Mutating an antibody against a PaREP1 family protein

A tyrosine stands out from the helical surface of the target, a PaREP1 family protein from Sulfolobaceae. The starting antibody Fv meets it with the light chain (LC), while the heavy chain (HC) covers the surface alongside. None of these antibodies has been made or assayed, so every structure and outcome is a prediction.

Target sequence: METLNESKKEFYTYFISTSKFYYDLSNTVNSPIVVCEMLYEAINAGIKLLSYYFSLQDKPRTEVVKELSSILGDWVEYYWNLGLTLHYDCYLSGNVDEDDIPLYENQVKDFISRVEEVVFG

Starting design: VH: QVQLVQSGAEVKKPGASVKVSCKASGYTIEYNPMNWMRQAPGQGLEWMGWIFLAMDTITYADKFQGRVTFTLDTSISTAYMELSRLRSDDTAVYYCARVSPAYWGALAYWGQGTLVTVSS VL: DVVMTQSPLSLPVTLGQPASISCRSSQSLVFTDDNDMLHWYLQKPGQSPQLLIYLASNRLSGVPDRFSGSGSGTDFTLKISRVEAEDVGVYYCMQNLNGPYTFGQGTKLEIK

Backbone model:
Amino acid sequence: METLNESKKEFYTYFISTSKFYYDLSNTVNSPIVVCEMLYEAINAGIKLLSYYFSLQDKPRTEVVKELSSILGDWVEYYWNLGLTLHYDCYLSGNVDEDDIPLYENQVKDFISRVEEVVFG
Amino acid sequence: QVQLVQSGAEVKKPGASVKVSCKASGYTIEYNPMNWMRQAPGQGLEWMGWIFLAMDTITYADKFQGRVTFTLDTSISTAYMELSRLRSDDTAVYYCARVSPAYWGALAYWGQGTLVTVSS
Amino acid sequence: DVVMTQSPLSLPVTLGQPASISCRSSQSLVFTDDNDMLHWYLQKPGQSPQLLIYLASNRLSGVPDRFSGSGSGTDFTLKISRVEAEDVGVYYCMQNLNGPYTFGQGTKLEIK
């Protein structure tokens, strides 16, 4: 679909900007567990955007991720699994290897780029 | 410090079942897939499938469909693999392994292996 | 299923000499522009497999720089520039782009 109406483009832009904001914020904090949660929120915003873009916003997150993966490819599930690790293992449980943080950041950056390509071309 | 500690070696007769345990620490087993592999003596690694509770997904490799069952007990952070109707060619070391999202889902954390010997 | 084919299956090497192991997949393993979902493992005698290289060419921390991975698409290579006694074991390539996840047959590296 080449022609998004202007209200939809503004709505989608809000979510991709939110995703990028959390990613950028993660680069400004010194706490590894806070970095993890900011990266999780960047992923979460991107998944929310994709859910709206594909009219899946009213479904449970697990179903959304499975359906998005069937449409877009397994990368959706790979990055959602990263989000689960960031939130539950790193942030909530404090289980993080600080040497992994740059690798997580690189993956979240790639995720945001993929979401942006899907929605805005 | 992810660790996976498996149950001890087992000797079984043909036709029996075996249940191998894999106790996880350093992460939350509900929110990460647990993979199972086996390795017959002198042979290569063979993927048996995985269980990912948070995604409501259990996948069995076709070769094991109908004979293998994966379960989790989240209260004790333990995964189980049960293989039924054992044959002598099921003699192998069985491994549990967790993917690492940091390494794009590569199997970075392995249990020590459980030797299952099937003999009469 | 993606078939992973390694060669050679047996690799006797003189200490200090180079070694090269080939891995070929039946399908492209490209995930992103520069990321192939191909990983290399070493299983030392009596041990569990250990991850050496992820995404075809990236060494894990603690893996000596004499190990290098290369290749893309369907053809991949693991090289050891100078084999040491501690390098003995079976090397596996593995793909996780498409389920079921699959391993090569293994390459047994031995000192001759």

Numbering runs sequentially along each chain. Antibody residues carry an HC or LC label, and unlabelled residues belong to the target. Each trial is compared with the working design, the best version so far.

The first trial is HC Trp104→Gly in CDR-H3, where the tryptophan rests against Gln107. The variant scores far below the starting design. No reliable bound structure emerges, which suggests that the loop in this design depends on the large ring for contact or shape.

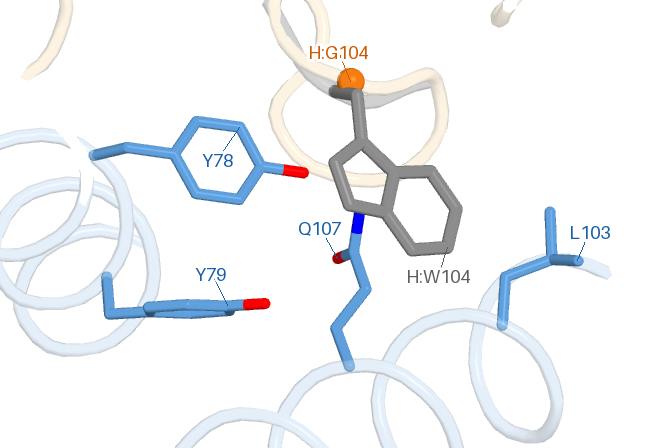
HC Trp104→Gly near Tyr78, Tyr79, Leu103 and Gln107, with the old side chain in gray, the new residue in orange and target residues in blue. Throughout, dashed lines are the polar contacts of just the one model drawn; only those that persist from model to model count as bonds in the text.

HC Pro33→Gly replaces a CDR-H1 proline that only grazes Asn81. It scores above the starting design and is carried forward. The glycine makes no lasting target contact, and nearby HC Tyr31 loses touch with Leu84. The contacts do not explain the gain, though a freer backbone may let the loop settle more comfortably.

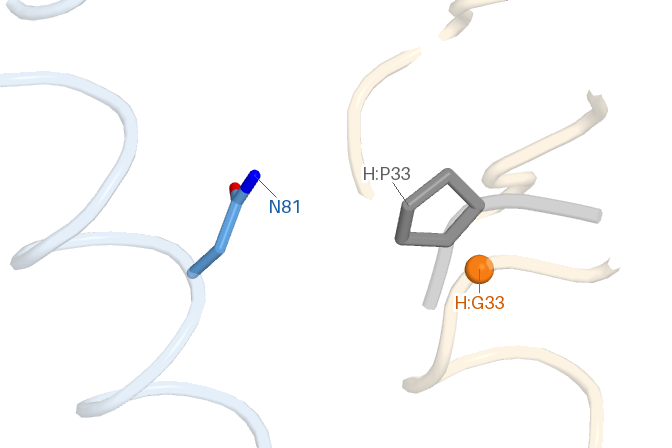
HC Pro33→Gly beside target Asn81.

In CDR-L1, LC Met37→Phe changes a methionine that touched Tyr78 at the start but has no consistent contact in the working design. The result scores below that design. The phenylalanine does meet Tyr78, and LC Phe31 gains contact with Asp74, but a rigid ring may crowd the surrounding loops. Added contact does not guarantee a better fit.

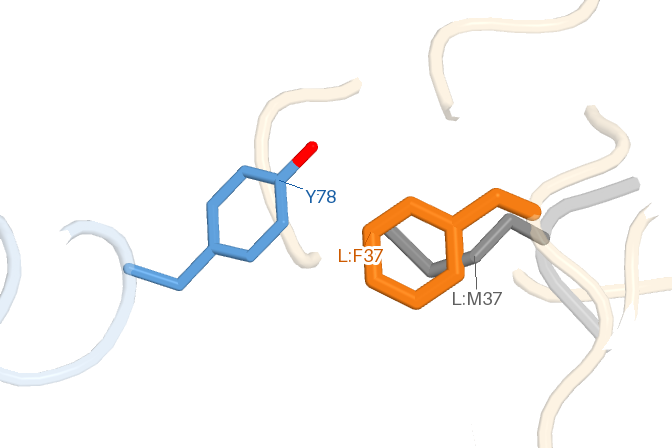
LC Met37→Phe beside target Tyr78.

HC Tyr31→Phe removes the hydroxyl from a CDR-H1 residue that lies against Tyr88 and has a backbone hydrogen bond with Thr85. This variant scores below the working design. The ring still meets Tyr88, but the Thr85 bond is gone. Since that bond involves the backbone, the hydroxyl may help indirectly by positioning the residue.

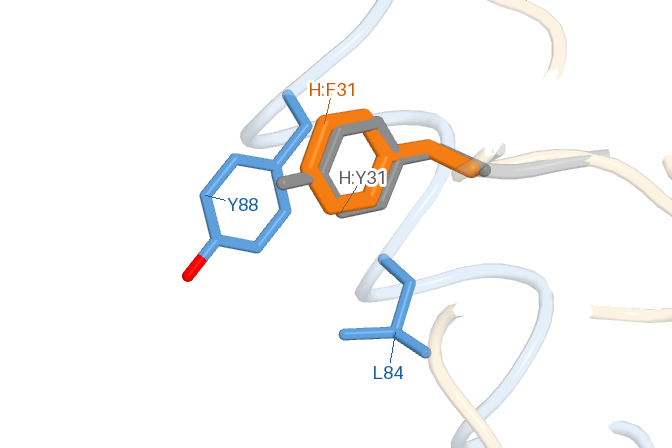
HC Tyr31→Phe with target Leu84 and Tyr88.

HC Tyr31→Ile puts a branched aliphatic side chain at the same spot by Tyr88 and Thr85. It also scores below the working design. Isoleucine leans on Leu84 and Thr85, giving up both Tyr88 and the hydrogen bond. Together, these substitutions suggest that the position favors the whole tyrosine, ring and hydroxyl alike.

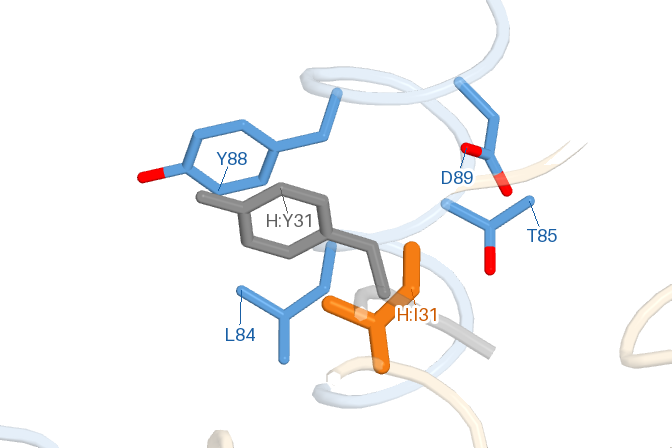
HC Tyr31→Ile with target Leu84, Thr85, Tyr88 and Asp89.

HC Met55→Leu alters a CDR-H2 methionine that nestles among Thr62, Val65, Glu77, Trp80 and Leu84 and has a backbone hydrogen bond with Lys66. The mutant scores far below the working design and cannot be placed reliably on the target. Leucine is similarly hydrophobic, so the likely problem is its shorter, branched shape.

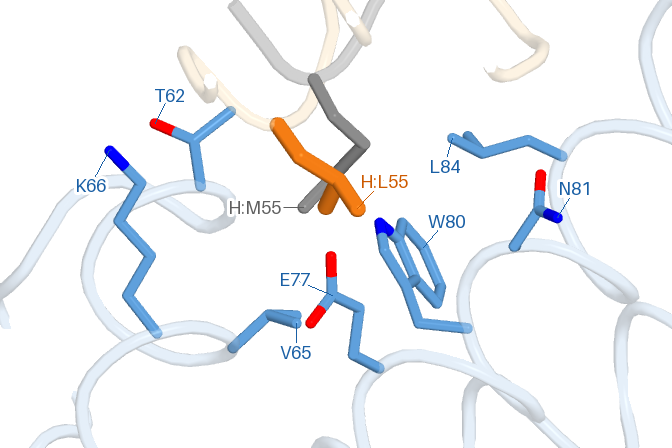
HC Met55→Leu among target Thr62, Val65, Lys66, Glu77, Trp80, Asn81 and Leu84.

HC Met55→Tyr offers an aromatic ring to that same cluster around Trp80 and Leu84. It too scores far below the working design, and its binding mode is uncertain. A broad, stiff ring probably cannot follow the path taken by methionine's flexible chain.

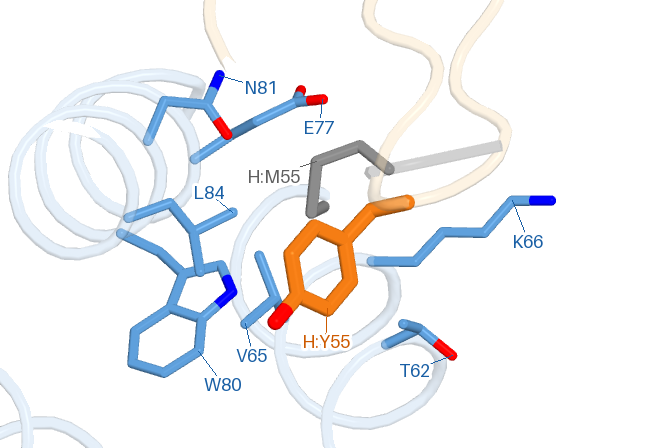
HC Met55→Tyr among target Thr62, Val65, Lys66, Glu77, Trp80, Asn81 and Leu84.

Back in CDR-H3, HC Pro101→Met replaces a proline that touches Leu82 and Thr85 and has a backbone hydrogen bond with Gln107. Scoring far above the working design, this variant takes its place. Methionine keeps those interactions and also reaches Tyr78 and Asn81, probably filling space that proline left open. Elsewhere, HC Met55 trades Thr62 for Asn81, LC Phe31 gains Tyr79 and LC Thr32 gains Asp110, while HC Thr28 loses its hydrogen bonds to Asp89.

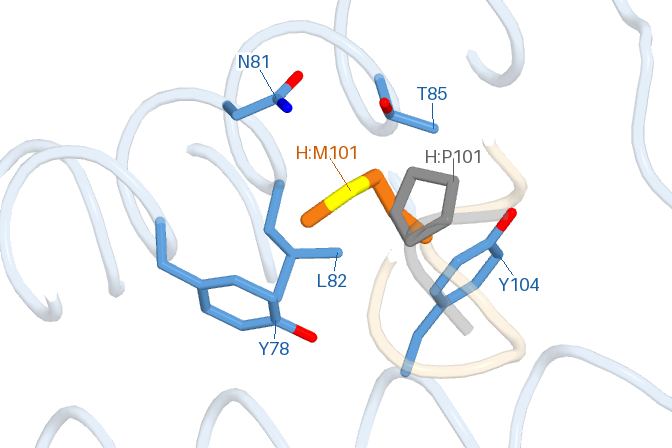
HC Pro101→Met with target Tyr78, Asn81, Leu82, Thr85 and Tyr104.

HC Met101→Val shortens the side chain that now spans Tyr78, Asn81, Leu82 and Thr85. It scores far below the working design. Valine has backbone hydrogen bonds with Tyr78 and Gln107 but fits closely only against Leu82. HC Thr28 and HC Asn32 regain bonds to Asp89, while HC Gly26 loses Asn95 and HC Met55 loses Asn81. Valine and proline are both compact, so reach appears to be methionine's advantage.

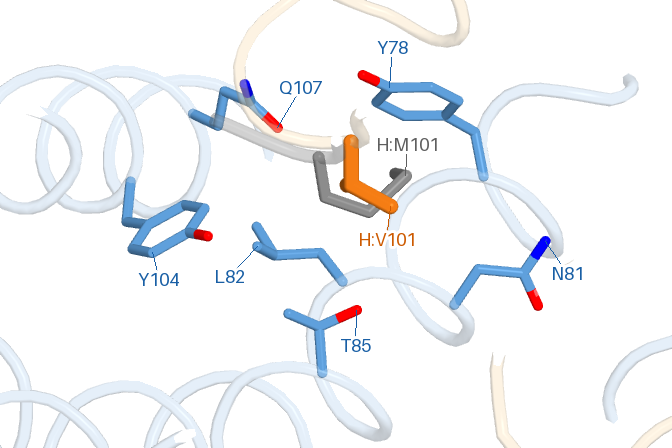
HC Met101→Val with target Tyr78, Asn81, Leu82, Thr85, Tyr104 and Gln107.

HC Met55→Arg puts a positive charge where methionine currently touches Glu77, Asn81 and Leu84. The variant scores below the working design. Arginine stays against Glu77 and Leu84 and forms a salt bridge with the glutamate, but loses Asn81. Its flexible stem may fit, yet the salt bridge apparently does not repay the cost of partly burying a bulky, charged tip.

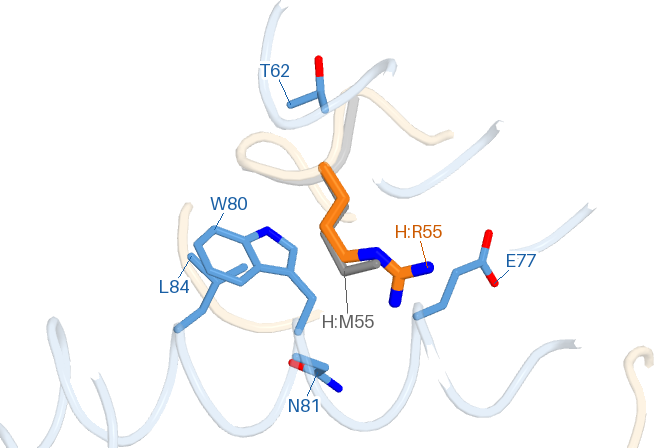
HC Met55→Arg with target Thr62, Glu77, Trp80, Asn81 and Leu84.

LC Phe31→Leu changes a CDR-L1 residue that sits against Trp75, Tyr78 and Tyr79, with a backbone hydrogen bond to Arg114. Leucine scores below phenylalanine here and retains only Trp75. LC Thr32 also leaves Asp110, and HC Met55 shifts from Asn81 toward Val65 and Lys66, while HC Thr28 recovers a bond to Asp89. The target's aromatic cluster seems to prefer a broad, flat partner.

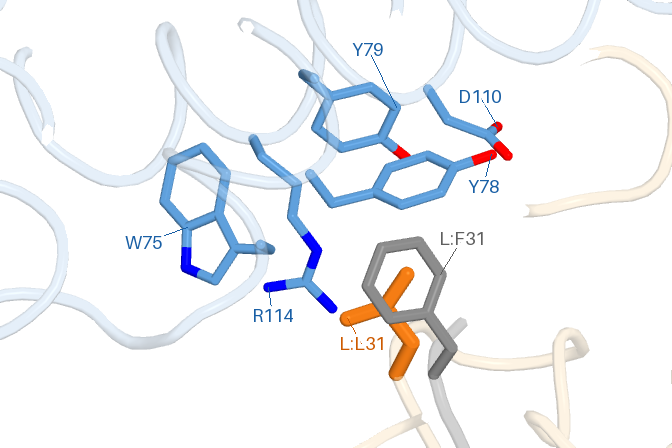
LC Phe31→Leu with target Trp75, Tyr78, Tyr79, Asp110 and Arg114.

HC Trp104→Gly is now made in the design carrying HC Gly33 and HC Met101, where the tryptophan touches Tyr78 and Gln107. It scores above the working design and is kept. The glycine merely brushes Tyr78, so new contacts do not account for the reversal from the first trial. Perhaps HC Met101 now supplies the packing here and the bulky ring has become a hindrance, although no trial separates its influence from that of HC Gly33. A mutation's effect can depend on the sequence around it.

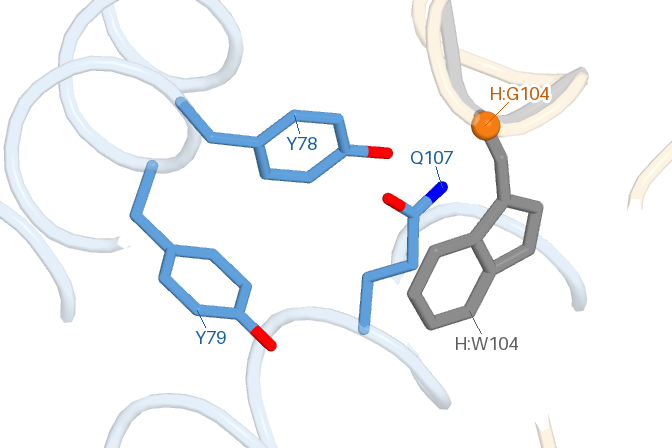
HC Trp104→Gly with target Tyr78, Tyr79 and Gln107.

In CDR-L3, LC Leu97→Arg replaces a leucine in glancing contact with Asp74. It scores about level with the working design and is not kept. Arginine forms a salt bridge with Asp74, but such pairs often add little where water competes for both charges, as it may here.

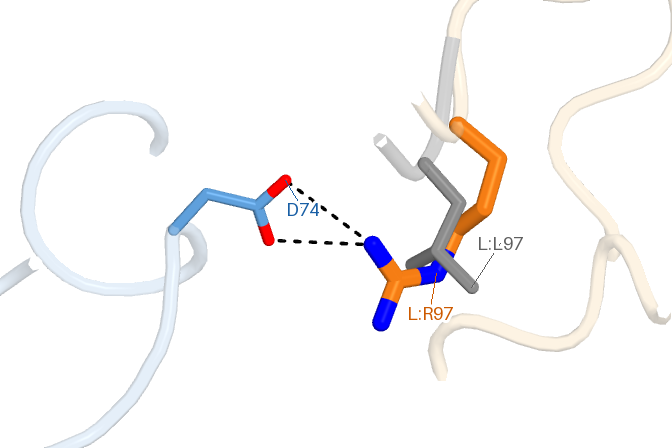
LC Leu97→Arg beside target Asp74.

LC Gly99→Asn adds a polar side chain at a CDR-L3 position with no stable target contact. The variant scores neither clearly above nor below the working design, so glycine stays. HC Asp56 picks up Thr62, but the asparagine itself seems too distant from the target to matter.

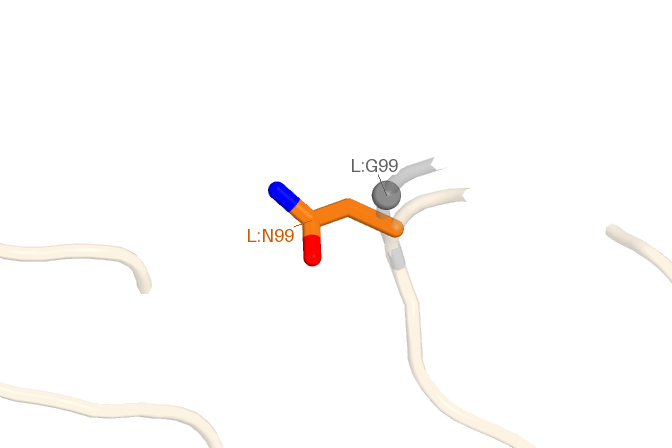
LC Gly99→Asn, with no target residue near enough to be drawn.

HC Gly26→Asp changes a CDR-H1 glycine whose backbone hydrogen bonds to Asn95. It scores on a par with the working design, which is retained. The Asn95 bond disappears, the new carboxylate sits near the similarly charged Asp89, and HC Arg98 loses its salt bridge to that residue. Gains by HC Thr28 at Asp89 and HC Asp56 at Thr62 may offset these costs.

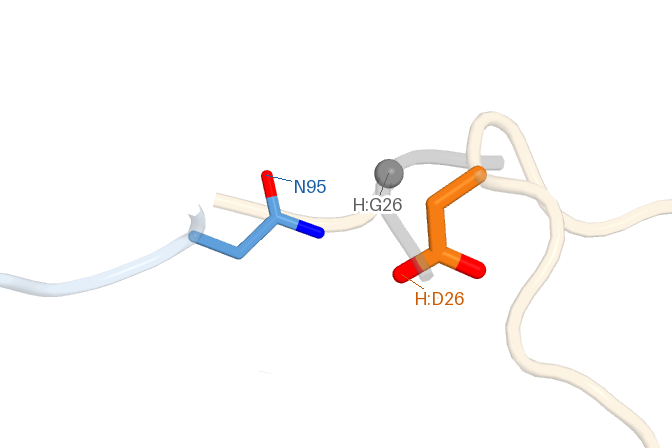
HC Gly26→Asp beside target Asn95.

HC Tyr103→Leu replaces a CDR-H3 ring that rests on the target's Leu103. The two designs score about the same, and tyrosine remains. The new side chain only skims the target's leucine, while HC Ala102 gains a backbone hydrogen bond with Gln107, possibly an even exchange.

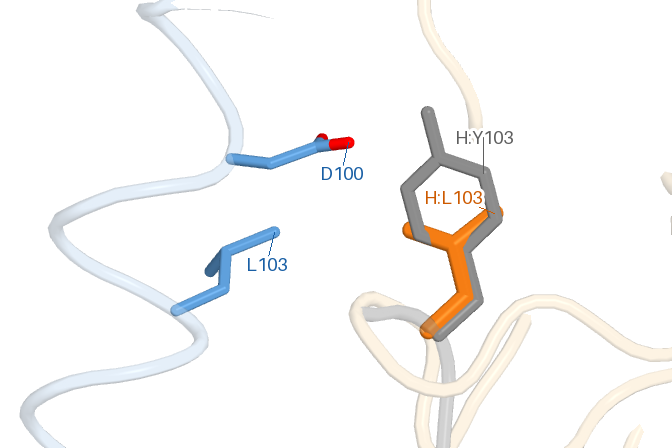
HC Tyr103→Leu with target Asp100 and Leu103.

The best design overall carries HC Pro33→Gly, HC Pro101→Met and HC Trp104→Gly. It scores far above the start, and its interface is predicted with confidence.

Final design: VH: QVQLVQSGAEVKKPGASVKVSCKASGYTIEYNGMNWMRQAPGQGLEWMGWIFLAMDTITYADKFQGRVTFTLDTSISTAYMELSRLRSDDTAVYYCARVSMAYGGALAYWGQGTLVTVSS VL: DVVMTQSPLSLPVTLGQPASISCRSSQSLVFTDDNDMLHWYLQKPGQSPQLLIYLASNRLSGVPDRFSGSGSGTDFTLKISRVEAEDVGVYYCMQNLNGPYTFGQGTKLEIK

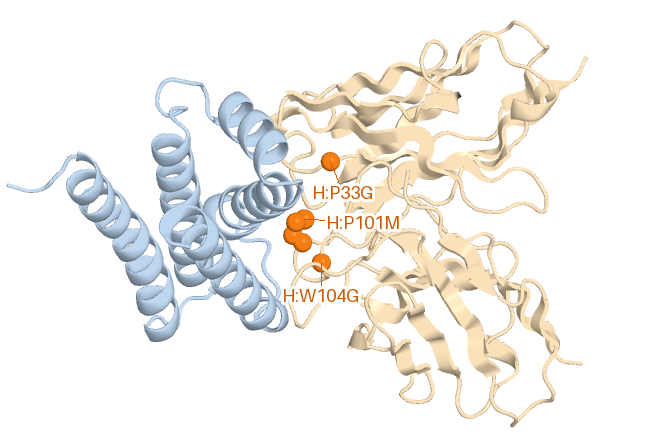
The whole final complex, with the target in pale blue, the antibody in pale orange and the residues that differ from the start as orange spheres.

Against this target, the predictions favor long, flexible, uncharged side chains at two positions: HC Met101 across Tyr78, Asn81, Leu82 and Thr85, and HC Met55 among Glu77, Trp80, Asn81 and Leu84. They favor aromatic partners for the target's rings, with LC Phe31 at Trp75, Tyr78 and Tyr79, and HC Tyr31, hydroxyl included, at Tyr88. Around these, the modelled interface has LC Met37 on Tyr78, the small HC Ala102 against Asp100, Leu103 and Tyr104, and salt bridges from HC Asp56 to Lys66 and HC Arg98 to Asp89. Glycine is preferred to proline at HC 33, and to tryptophan at HC 104 only in the design already carrying the other two mutations.

The predictions argue against compact residues at HC 101, leucine, tyrosine or arginine at HC 55, aliphatic replacements for the rings at HC 31 and LC 31, and phenylalanine at LC 37. Extra charged or polar groups at the rim bring no clear predicted benefit, and a new salt bridge is not expected to make up for a poorer fit against the helices.